# Redesigning a nanobody against trigger factor

Our target is the FKBP-type PPIase domain of trigger factor from Pelagibacter ubique.

Target sequence: ENLVIFDYKATIDGKDFTGGEGKNTQLILGKDLFIKGFDKQLIGVKKNDEKSVDVTLPENYPQKEYANKKANFICKITEVKKSEEV

Starting nanobody, numbered sequentially along the chain: QVQLVESGGGLVQPGGSLRLSCAASGSVFRYTNMGWYRQAPGKQRELVAHITINGRPKYADSVKGRFTISRDNAKNTVYLQMNSLKPEDTAVYYCNEYPGGDHDNPLARYGGAYSWGQGTQVTVSS

In silico complex, binder last:
Amino acid sequence: ENLVIFDYKATIDGKDFTGGEGKNTQLILGKDLFIKGFDKQLIGVKKNDEKSVDVTLPENYPQKEYANKKANFICKITEVKKSEEV
Amino acid sequence: QVQLVESGGGLVQPGGSLRLSCAASGSVFRYTNMGWYRQAPGKQRELVAHITINGRPKYADSVKGRFTISRDNAKNTVYLQMNSLKPEDTAVYYCNEYPGGDHDNPLARYGGAYSWGQGTQVTVSS
Repeated sequence: ENLVIFDYKATIDGKDFTGGEGKNTQLILGKDLFIKGFDKQLIGVKKNDEKSVDVTLPENYPQKEYANKKANFICKITEVKKSEEV
Repeated sequence: QVQLVESGGGLVQPGGSLRLSCAASGSVFRYTNMGWYRQAPGKQRELVAHITINGRPKYADSVKGRFTISRDNAKNTVYLQMNSLKPEDTAVYYCNEYPGGDHDNPLARYGGAYSWGQGTQVTVSS
């Protein structure tokens, strides 16, 4: 499975929101570990790609004004490599 | 299907200690950061501590010097050693996992991670 390392900036309706940025995020594709449907949209990306990812924030998000809202993530791929099993 | 299981909660007197455990199932543990959160009745869930994939911890100010987070990658388990407990530490404690990295992962702090446990109750009372 591929490991993708990326920075992201997220918006809801074109506006930044608290907690909508991340750096050097490591994500194993195919596990749906992050936000539902997020990792599938990164399949096939290469280093230095910029990818727009659309997801719905989870129902249990503690700021209720953002729960179940659609968010757009702009992801800058910094590395793609194979995950290692130990 | 349960991926995270907290244990180790209970009733303890002020000044006492408890050790919480969070066992994770799944092969991705080594690529995730882990966090402990707590929620008292009527309050928002708050971050207590998190630990990166390489074992670097960070703590909320309210628990610094009293709580220690650690991880055992061979057992897919994260721990929270809680010493010098106070009544204000009373809460349900939850663990979560989120993608590893050098960020504090604001979505995890706000409950956005996909993997949460059911929680374990800690009660500090005379």

Every structure and every effect on binding here is a computed prediction, and none is a measurement.

## K58N + D102E + R109L

We begin with K58N + D102E + R109L, and binding is expected to increase over the starting design. The binder settles into a new position. In its CDR3 loop, Asp102 had a hydrogen bond to target Asn24, whereas Glu102 pairs backbone to backbone with target Lys23. Leu109 reaches target Phe34, a natural hydrophobic partner that Arg109 left unused. Binder residue 58 makes no lasting contact either way.

Elsewhere, binder His103 gains a hydrogen bond to target Tyr8, while binder Leu107 leaves the target's Phe34, Tyr61 and Phe73. We can't divide the credit, but all three swaps go forward as our working design.

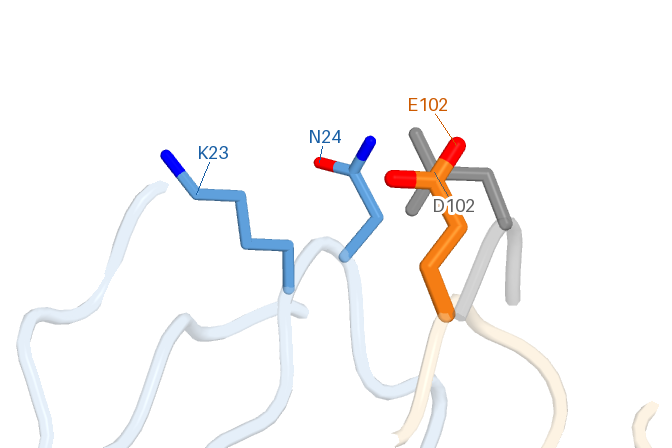
D102E beside target Lys23 and Asn24, with the old side chain gray, the new one orange and target residues blue. These views use one predicted model apiece and draw its polar contacts as dashes; the text counts only contacts that most of the models share.

## L109M + Y114I

Relative to the working design, L109M + Y114I makes the predicted interaction weaker. Binder Leu109 rested against target Phe34, and methionine lets go. Binder Tyr114 lay against target Leu33 and hydrogen-bonded to its backbone; isoleucine, lacking the ring and hydroxyl, only grazes target Asp32. Either loss could matter, and we keep neither swap.

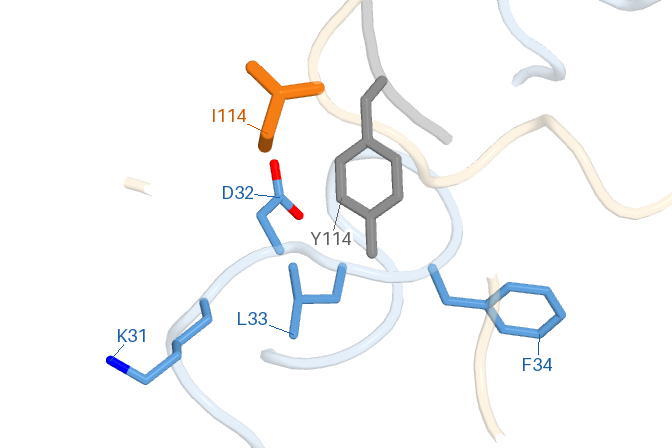
Y114I with target Lys31, Asp32, Leu33 and Phe34.

## E102D + P106L

Should the binder carry E102D + P106L, its predicted affinity falls. Back at aspartate, binder residue 102 loses its backbone bond to target Lys23. Leu106 finds target Tyr61 and Pro62, which proline did not engage. But the binder moves, giving up the salt bridge from its Arg30 to target Glu84 and the hydrogen bond from its His103 to target Tyr8. Those losses may outweigh the new packing.

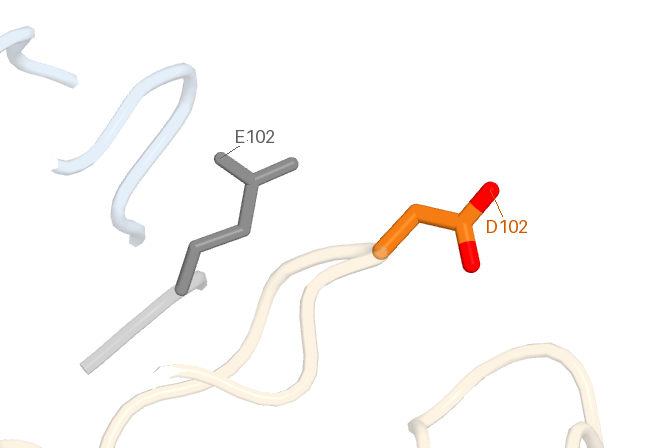
E102D, with the old binder laid onto the new pose and no target residue near enough to draw.

## L107E + G112L

What about L107E + G112L? The modelled hold is neither tighter nor looser. Binder Gly112 only skimmed the target, whereas leucine nestles among target Phe34, Ile35, Pro58 and Tyr61. Meanwhile, binder residue 107 gives up most of its contact with target Pro62 on becoming glutamate. A gain and a loss might be cancelling, though this pair can't establish that. The working design stays.

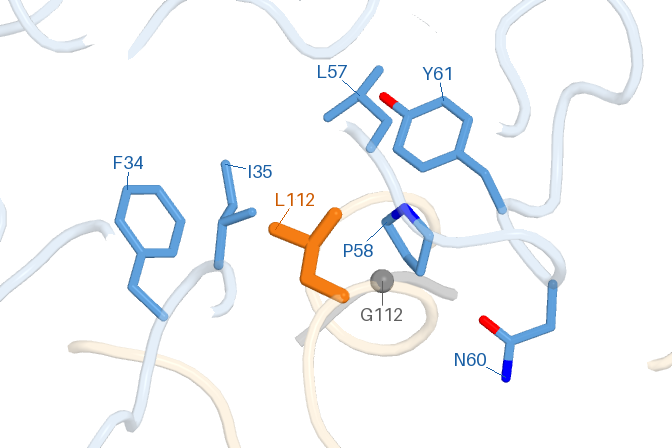
G112L with target Phe34, Ile35, Pro58 and Tyr61.

## P99V + Y110I + G111Y

Once P99V + Y110I + G111Y is made, the binder is predicted to grip more loosely. Its Val99 keeps proline's contact with target Phe34 and adds Leu33. Its Tyr111 covers target Leu33, Phe34 and Pro58, but without glycine's backbone bond to target Asn60. Ile110 loses tyrosine's hydrogen bond to the target's Leu33 backbone. The binder also repositions, pulling its Val28 and Arg30 from their partners, so the added bulk seems to cost contacts elsewhere.

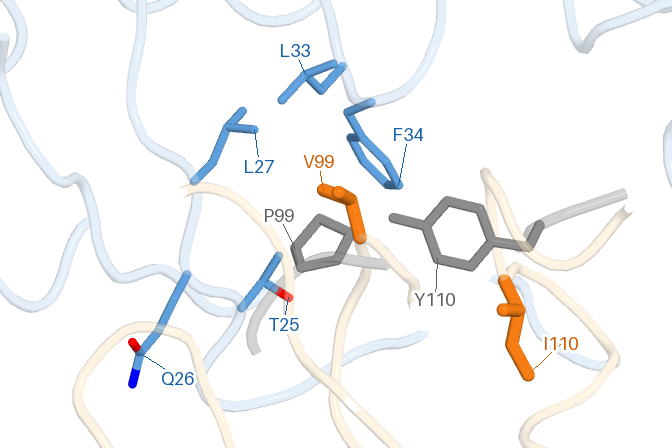
P99V and Y110I with target Thr25, Leu27, Leu33 and Phe34.

## I53T + G112L

Built from the working design, I53T + G112L is the stronger binder in the prediction. In CDR2, residue 53 just brushes target Gln26, before and after. Binder Leu112 again fills space that glycine left open, against target Phe34, Ile35 and Tyr61, and binder Tyr114 gains target Leu27 and Phe34. Covering this hydrophobic patch is the likeliest explanation, although the leucine is not tested alone. We carry both swaps forward.

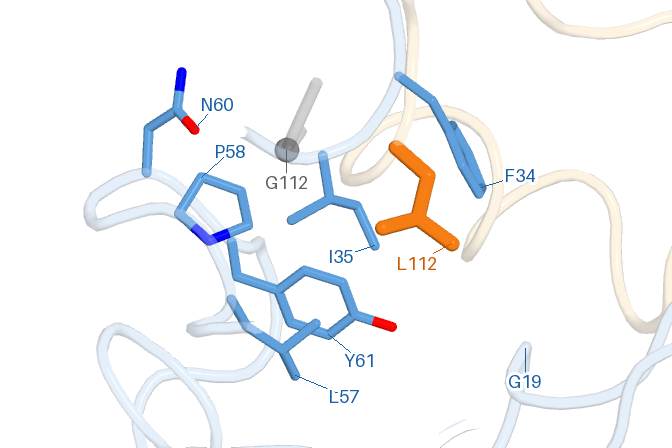
G112L with target Phe34, Ile35, Pro58 and Tyr61.

## H103S

With H103S, binding is expected to decrease from that of the new working design. The binder's histidine does two jobs: it hydrogen-bonds to target Tyr8, and its ring sits against Tyr8 and Thr25. Serine appears too short for either. Binder Asp104 picks up hydrogen bonds to the target backbone at Gly20 and Glu21, but these apparently don't compensate.

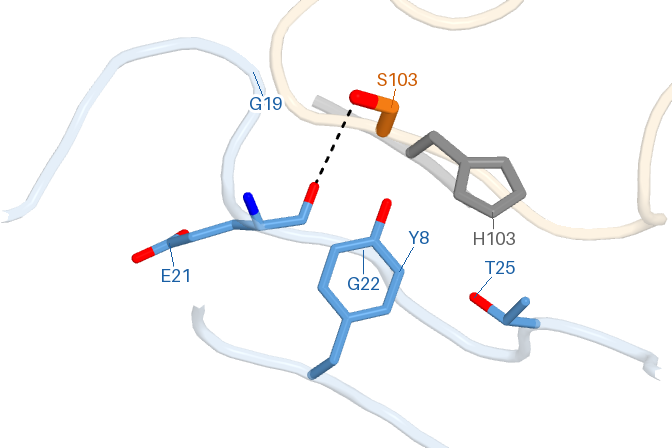
H103S with target Tyr8, Gly19, Glu21, Gly22 and Thr25.

## Y110A

Y110A makes the predicted interaction weaker than the working design's. Binder Tyr110 now lies against target Pro62, and aromatic rings often pair well with proline. Alanine hardly reaches it. With no other contact changing, the missing ring is the natural explanation.

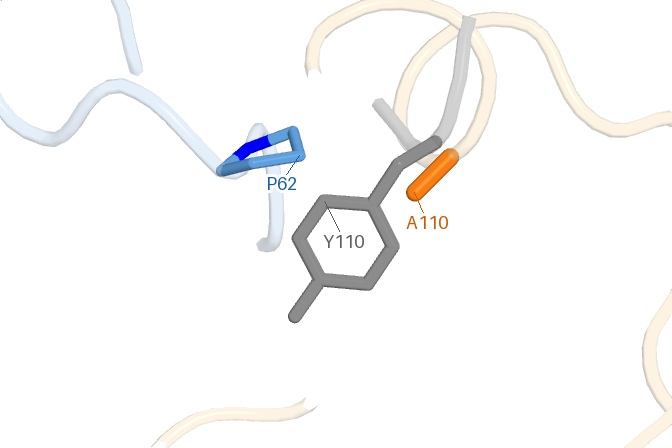
Y110A with target Pro62.

## R30H + G100A + Y114S

If the binder carries R30H + G100A + Y114S, its predicted affinity falls sharply. In CDR1, His30 loses arginine's salt bridge to target Glu84. Binder Ser114 hydrogen-bonds to the backbone of target Asp32, but abandons the tyrosine's contacts with target Leu27, Leu33 and Phe34. Binder Ala100 keeps the backbone bond to target Gln26 and adds some packing there. Losing a charge pair and an aromatic ring together plausibly accounts for much of the drop.

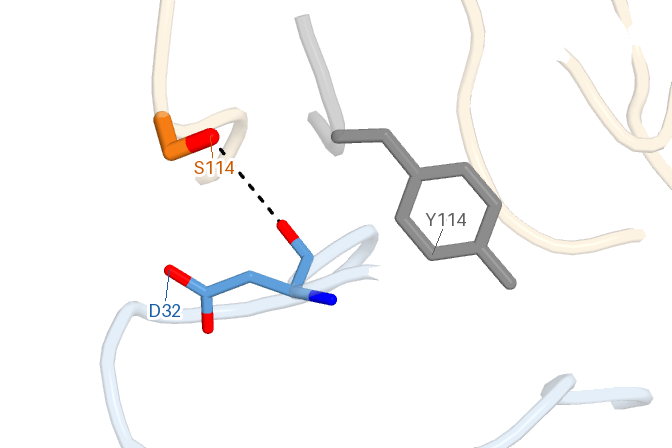
Y114S with target Asp32, the old binder laid onto the new pose.

## P99Y + Y110V

Next comes P99Y + Y110V, and the computed hold is far looser. In the working design, binder Pro99 sits against target Thr25 and Phe34, and binder Tyr110 against target Pro62. The variant can't be placed reliably on the target, so we have no new contacts to interpret. Crowding at position 99 is one possibility.

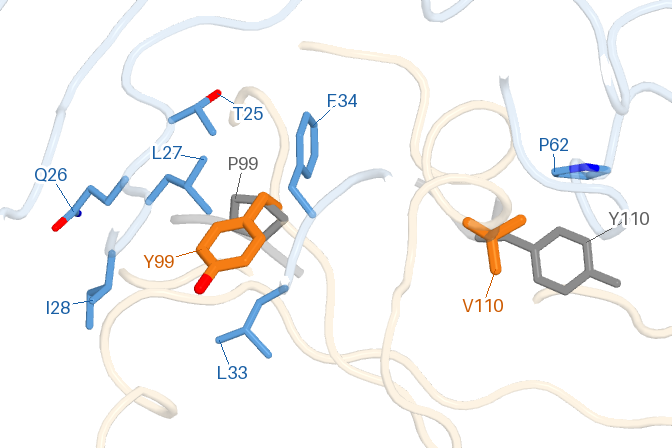
P99Y and Y110V with target Thr25, Leu27, Phe34 and Pro62.

## T32S

Once T32S is made, the binder is predicted to grip more tightly than the working design does. This swap removes a methyl group in CDR1, yet neither threonine nor serine holds a lasting contact with the target. The contacts don't explain the gain. Ser32 joins the working design.

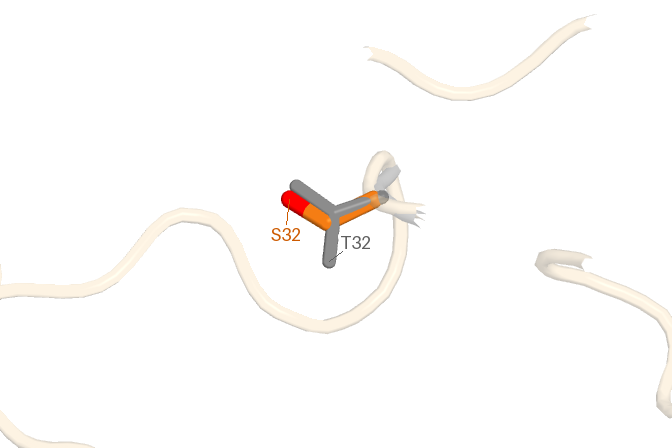
T32S, with no target residue near enough to draw.

## L107E

The L107E variant, this time a single swap, is predicted to be neither stronger nor weaker. By now binder Leu107 only grazes target Pro62, and glutamate does the same. The position seems peripheral enough to accept a charge, and we leave it as leucine.

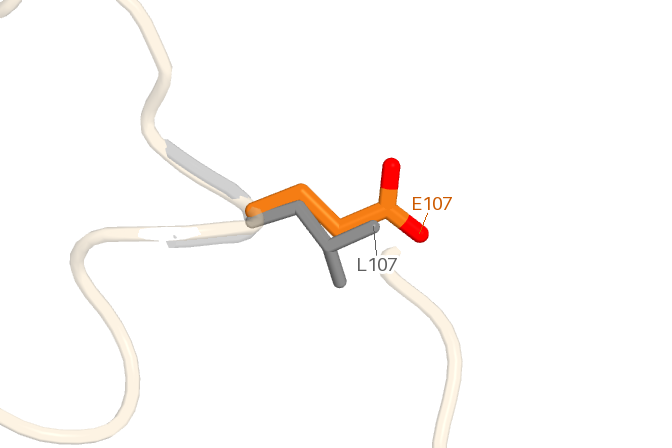
L107E, with no target residue near enough to draw.

## L112R

With L112R, binding is expected to decrease relative to the working design. Binder Leu112 touches target Phe34, Ile35, Pro58 and Tyr61; arginine keeps only Phe34, and binder Tyr114 loses its own contact with that ring. This swap stands alone, so it gives us better evidence that the patch prefers a hydrophobic side chain to a long, charged one.

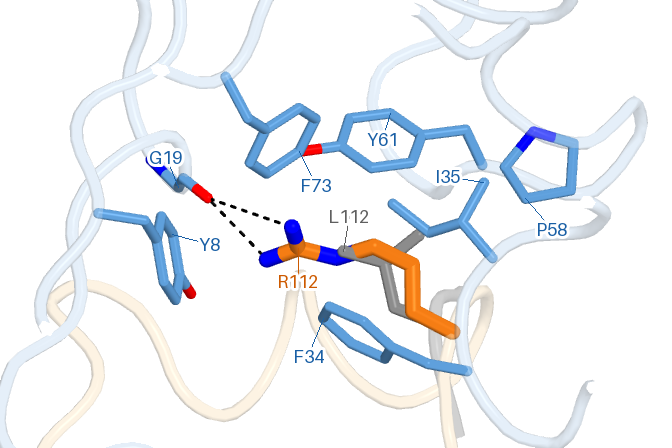
L112R with target Phe34, Ile35, Pro58 and Tyr61.

## H103D

Relative to the working design, H103D weakens the predicted interaction. Aspartate retains neither the binder histidine's hydrogen bond to target Tyr8 nor its contact with target Thr25. Next door, binder Asp104 comes away from target Gly19 and Glu21. Taken with the serine result, this suggests that polarity is not enough, and that the ring's reach and shape matter.

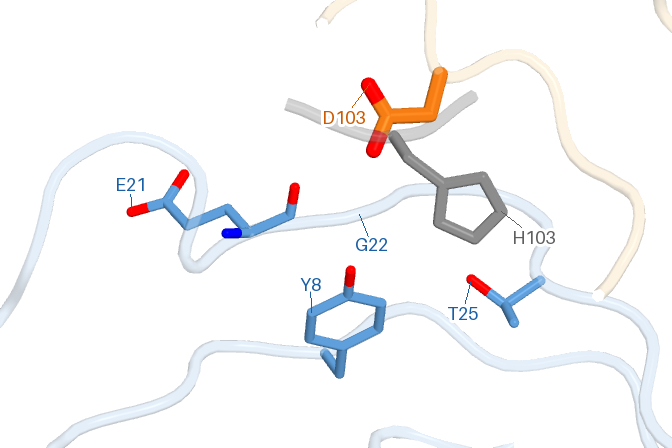
H103D with target Tyr8, Glu21, Gly22 and Thr25.

## P99W

Should the binder carry P99W, its predicted affinity falls steeply. Binder Pro99 fits against target Phe34, but with tryptophan no dependable arrangement of the complex emerges. Here a single swap is responsible. The large ring may not fit, or the loop may need proline's rigid backbone.

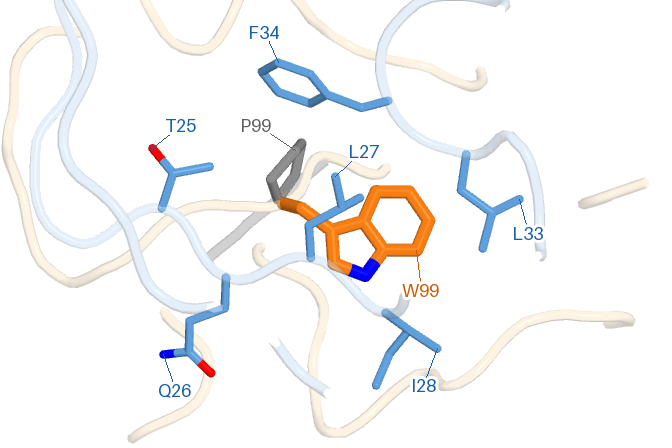
P99W with target Thr25, Leu27, Leu33 and Phe34.

## Y31I + G100N + Y114F

For Y31I + G100N + Y114F, the modelled hold is much looser, although the visible changes are modest. Binder Ile31 keeps target Ile28 but loses the tyrosine's contact with target Leu3. Binder Phe114 preserves the tyrosine's hydrophobic contacts, and Asn100 keeps the backbone bond to target Gln26 while adding packing. Binder Leu112 slips off target Pro58. These contacts don't fully explain so large a drop.

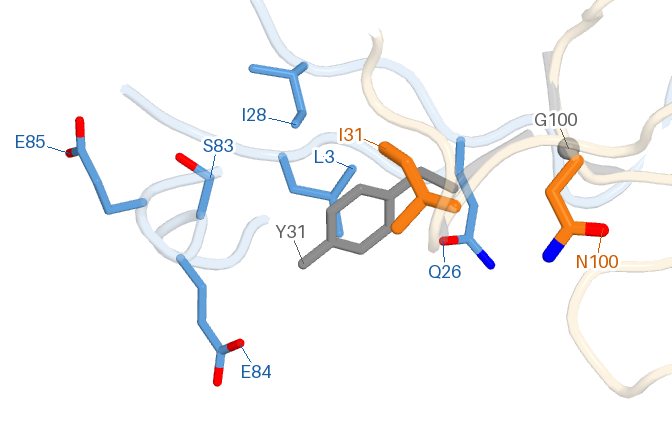
Y31I and G100N with target Leu3, Gln26, Ile28 and Glu84.

## R30N + G101T + Y110V

Once R30N + G101T + Y110V is made, we expect a looser grip than the working design's. Binder Thr101 hydrogen-bonds to target Thr25 and the Lys23 backbone, which glycine only skimmed, and Val110 still meets target Pro62. But binder Asn30 forfeits the salt bridge to target Glu84, while binder His103 and Asp104 lose contact with target Thr25 and Gly19, respectively. The new bonds apparently don't cover those costs.

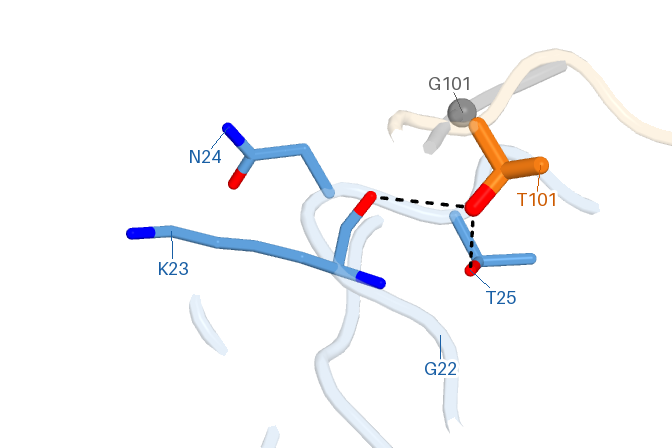
G101T with target Gly22, Lys23, Asn24 and Thr25.

## P99A + G100V + G101T

The P99A + G100V + G101T variant is by far the weaker predicted binder when set against the working design. Its Ala99 loses proline's contact with target Phe34. Its Val100 and Thr101 add packing against target Gln26 and Thr25, while its His103 again leaves Thr25. Proline restricts a backbone and glycine permits unusual angles, so replacing this whole stretch may disturb the loop's shape.

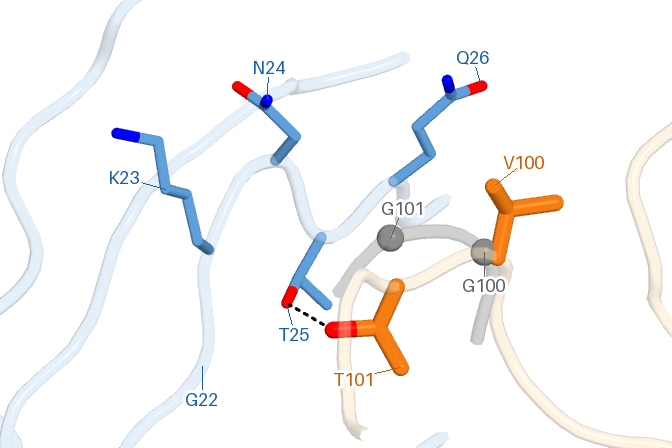
G101T and G100V with target Lys23, Asn24, Thr25 and Gln26.

## R30Y + G100P + N105L

With R30Y + G100P + N105L, binding is expected to decrease greatly from the working design. Binder Tyr30 trades arginine's salt bridge with target Glu84 for a hydrogen bond to that residue's backbone. Binder Leu105 loses asparagine's contact with target Thr18. Pro100 retains the backbone bond to target Gln26, but the binder shifts, and its Val2, Tyr31 and Pro99 lose hydrophobic contacts. We can't single out one cause.

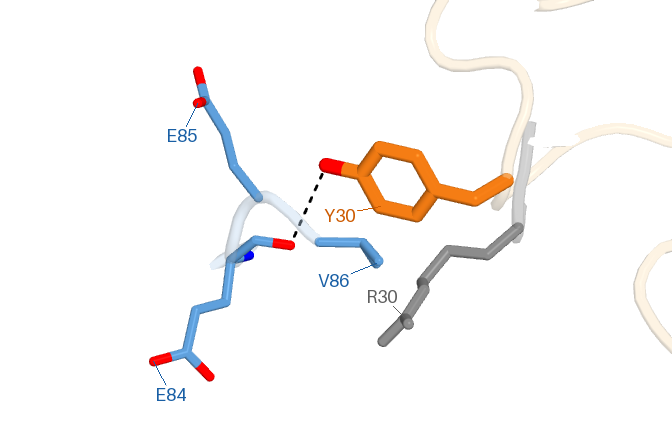
R30Y with target Glu84, Glu85 and Val86.

## The resulting design

The best design overall carries T32S + I53T + K58N + D102E + R109L + G112L. It is predicted to bind far better than the starting nanobody, and its interface is modelled with confidence.

Final sequence: QVQLVESGGGLVQPGGSLRLSCAASGSVFRYSNMGWYRQAPGKQRELVAHITTNGRPNYADSVKGRFTISRDNAKNTVYLQMNSLKPEDTAVYYCNEYPGGEHDNPLALYGLAYSWGQGTQVTVSS

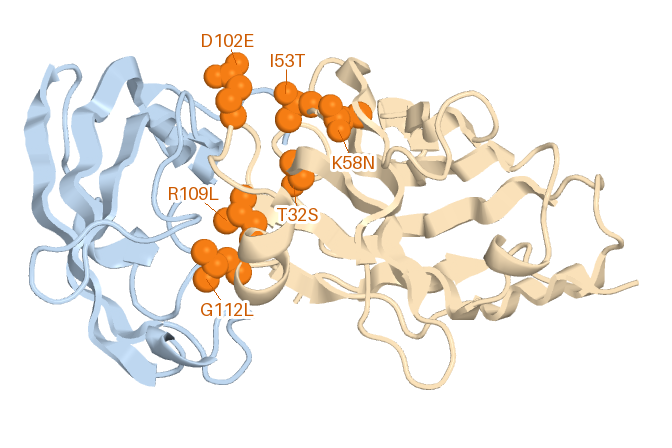
The whole final complex, with the target pale blue, the binder pale orange and side chains that differ from the start as orange spheres.

## What this target wants

The predictions favor hydrophobic cover around target Phe34. Binder Leu112 meets Phe34, Ile35, Pro58 and Tyr61, and the ring of binder Tyr114 spans Leu27, Leu33 and Phe34. Close by, they favor compact Pro99 against Phe34 and Tyr110 against target Pro62.

They also favor backbone pairing, from binder Gly100, Glu102 and Asp104 to target Gln26, Lys23 and Glu21, respectively, with binder His103 reaching target Tyr8 and Thr25. In CDR1, Val28 and Tyr31 cover target Ile28, and positively charged Arg30 pairs with target Glu84. Binder Ser32 helps for reasons we can't see, and position 107 tolerates glutamate.

The clearest things to avoid are tryptophan at binder position 99, short polar residues at 103, alanine at 110 and arginine at 112. Every variant replacing Gly100 fares far worse, and every one replacing Arg30 or Tyr114 loses ground, though always alongside other swaps. Throughout, the predictions favor adding contacts only where the existing anchors can stay in place.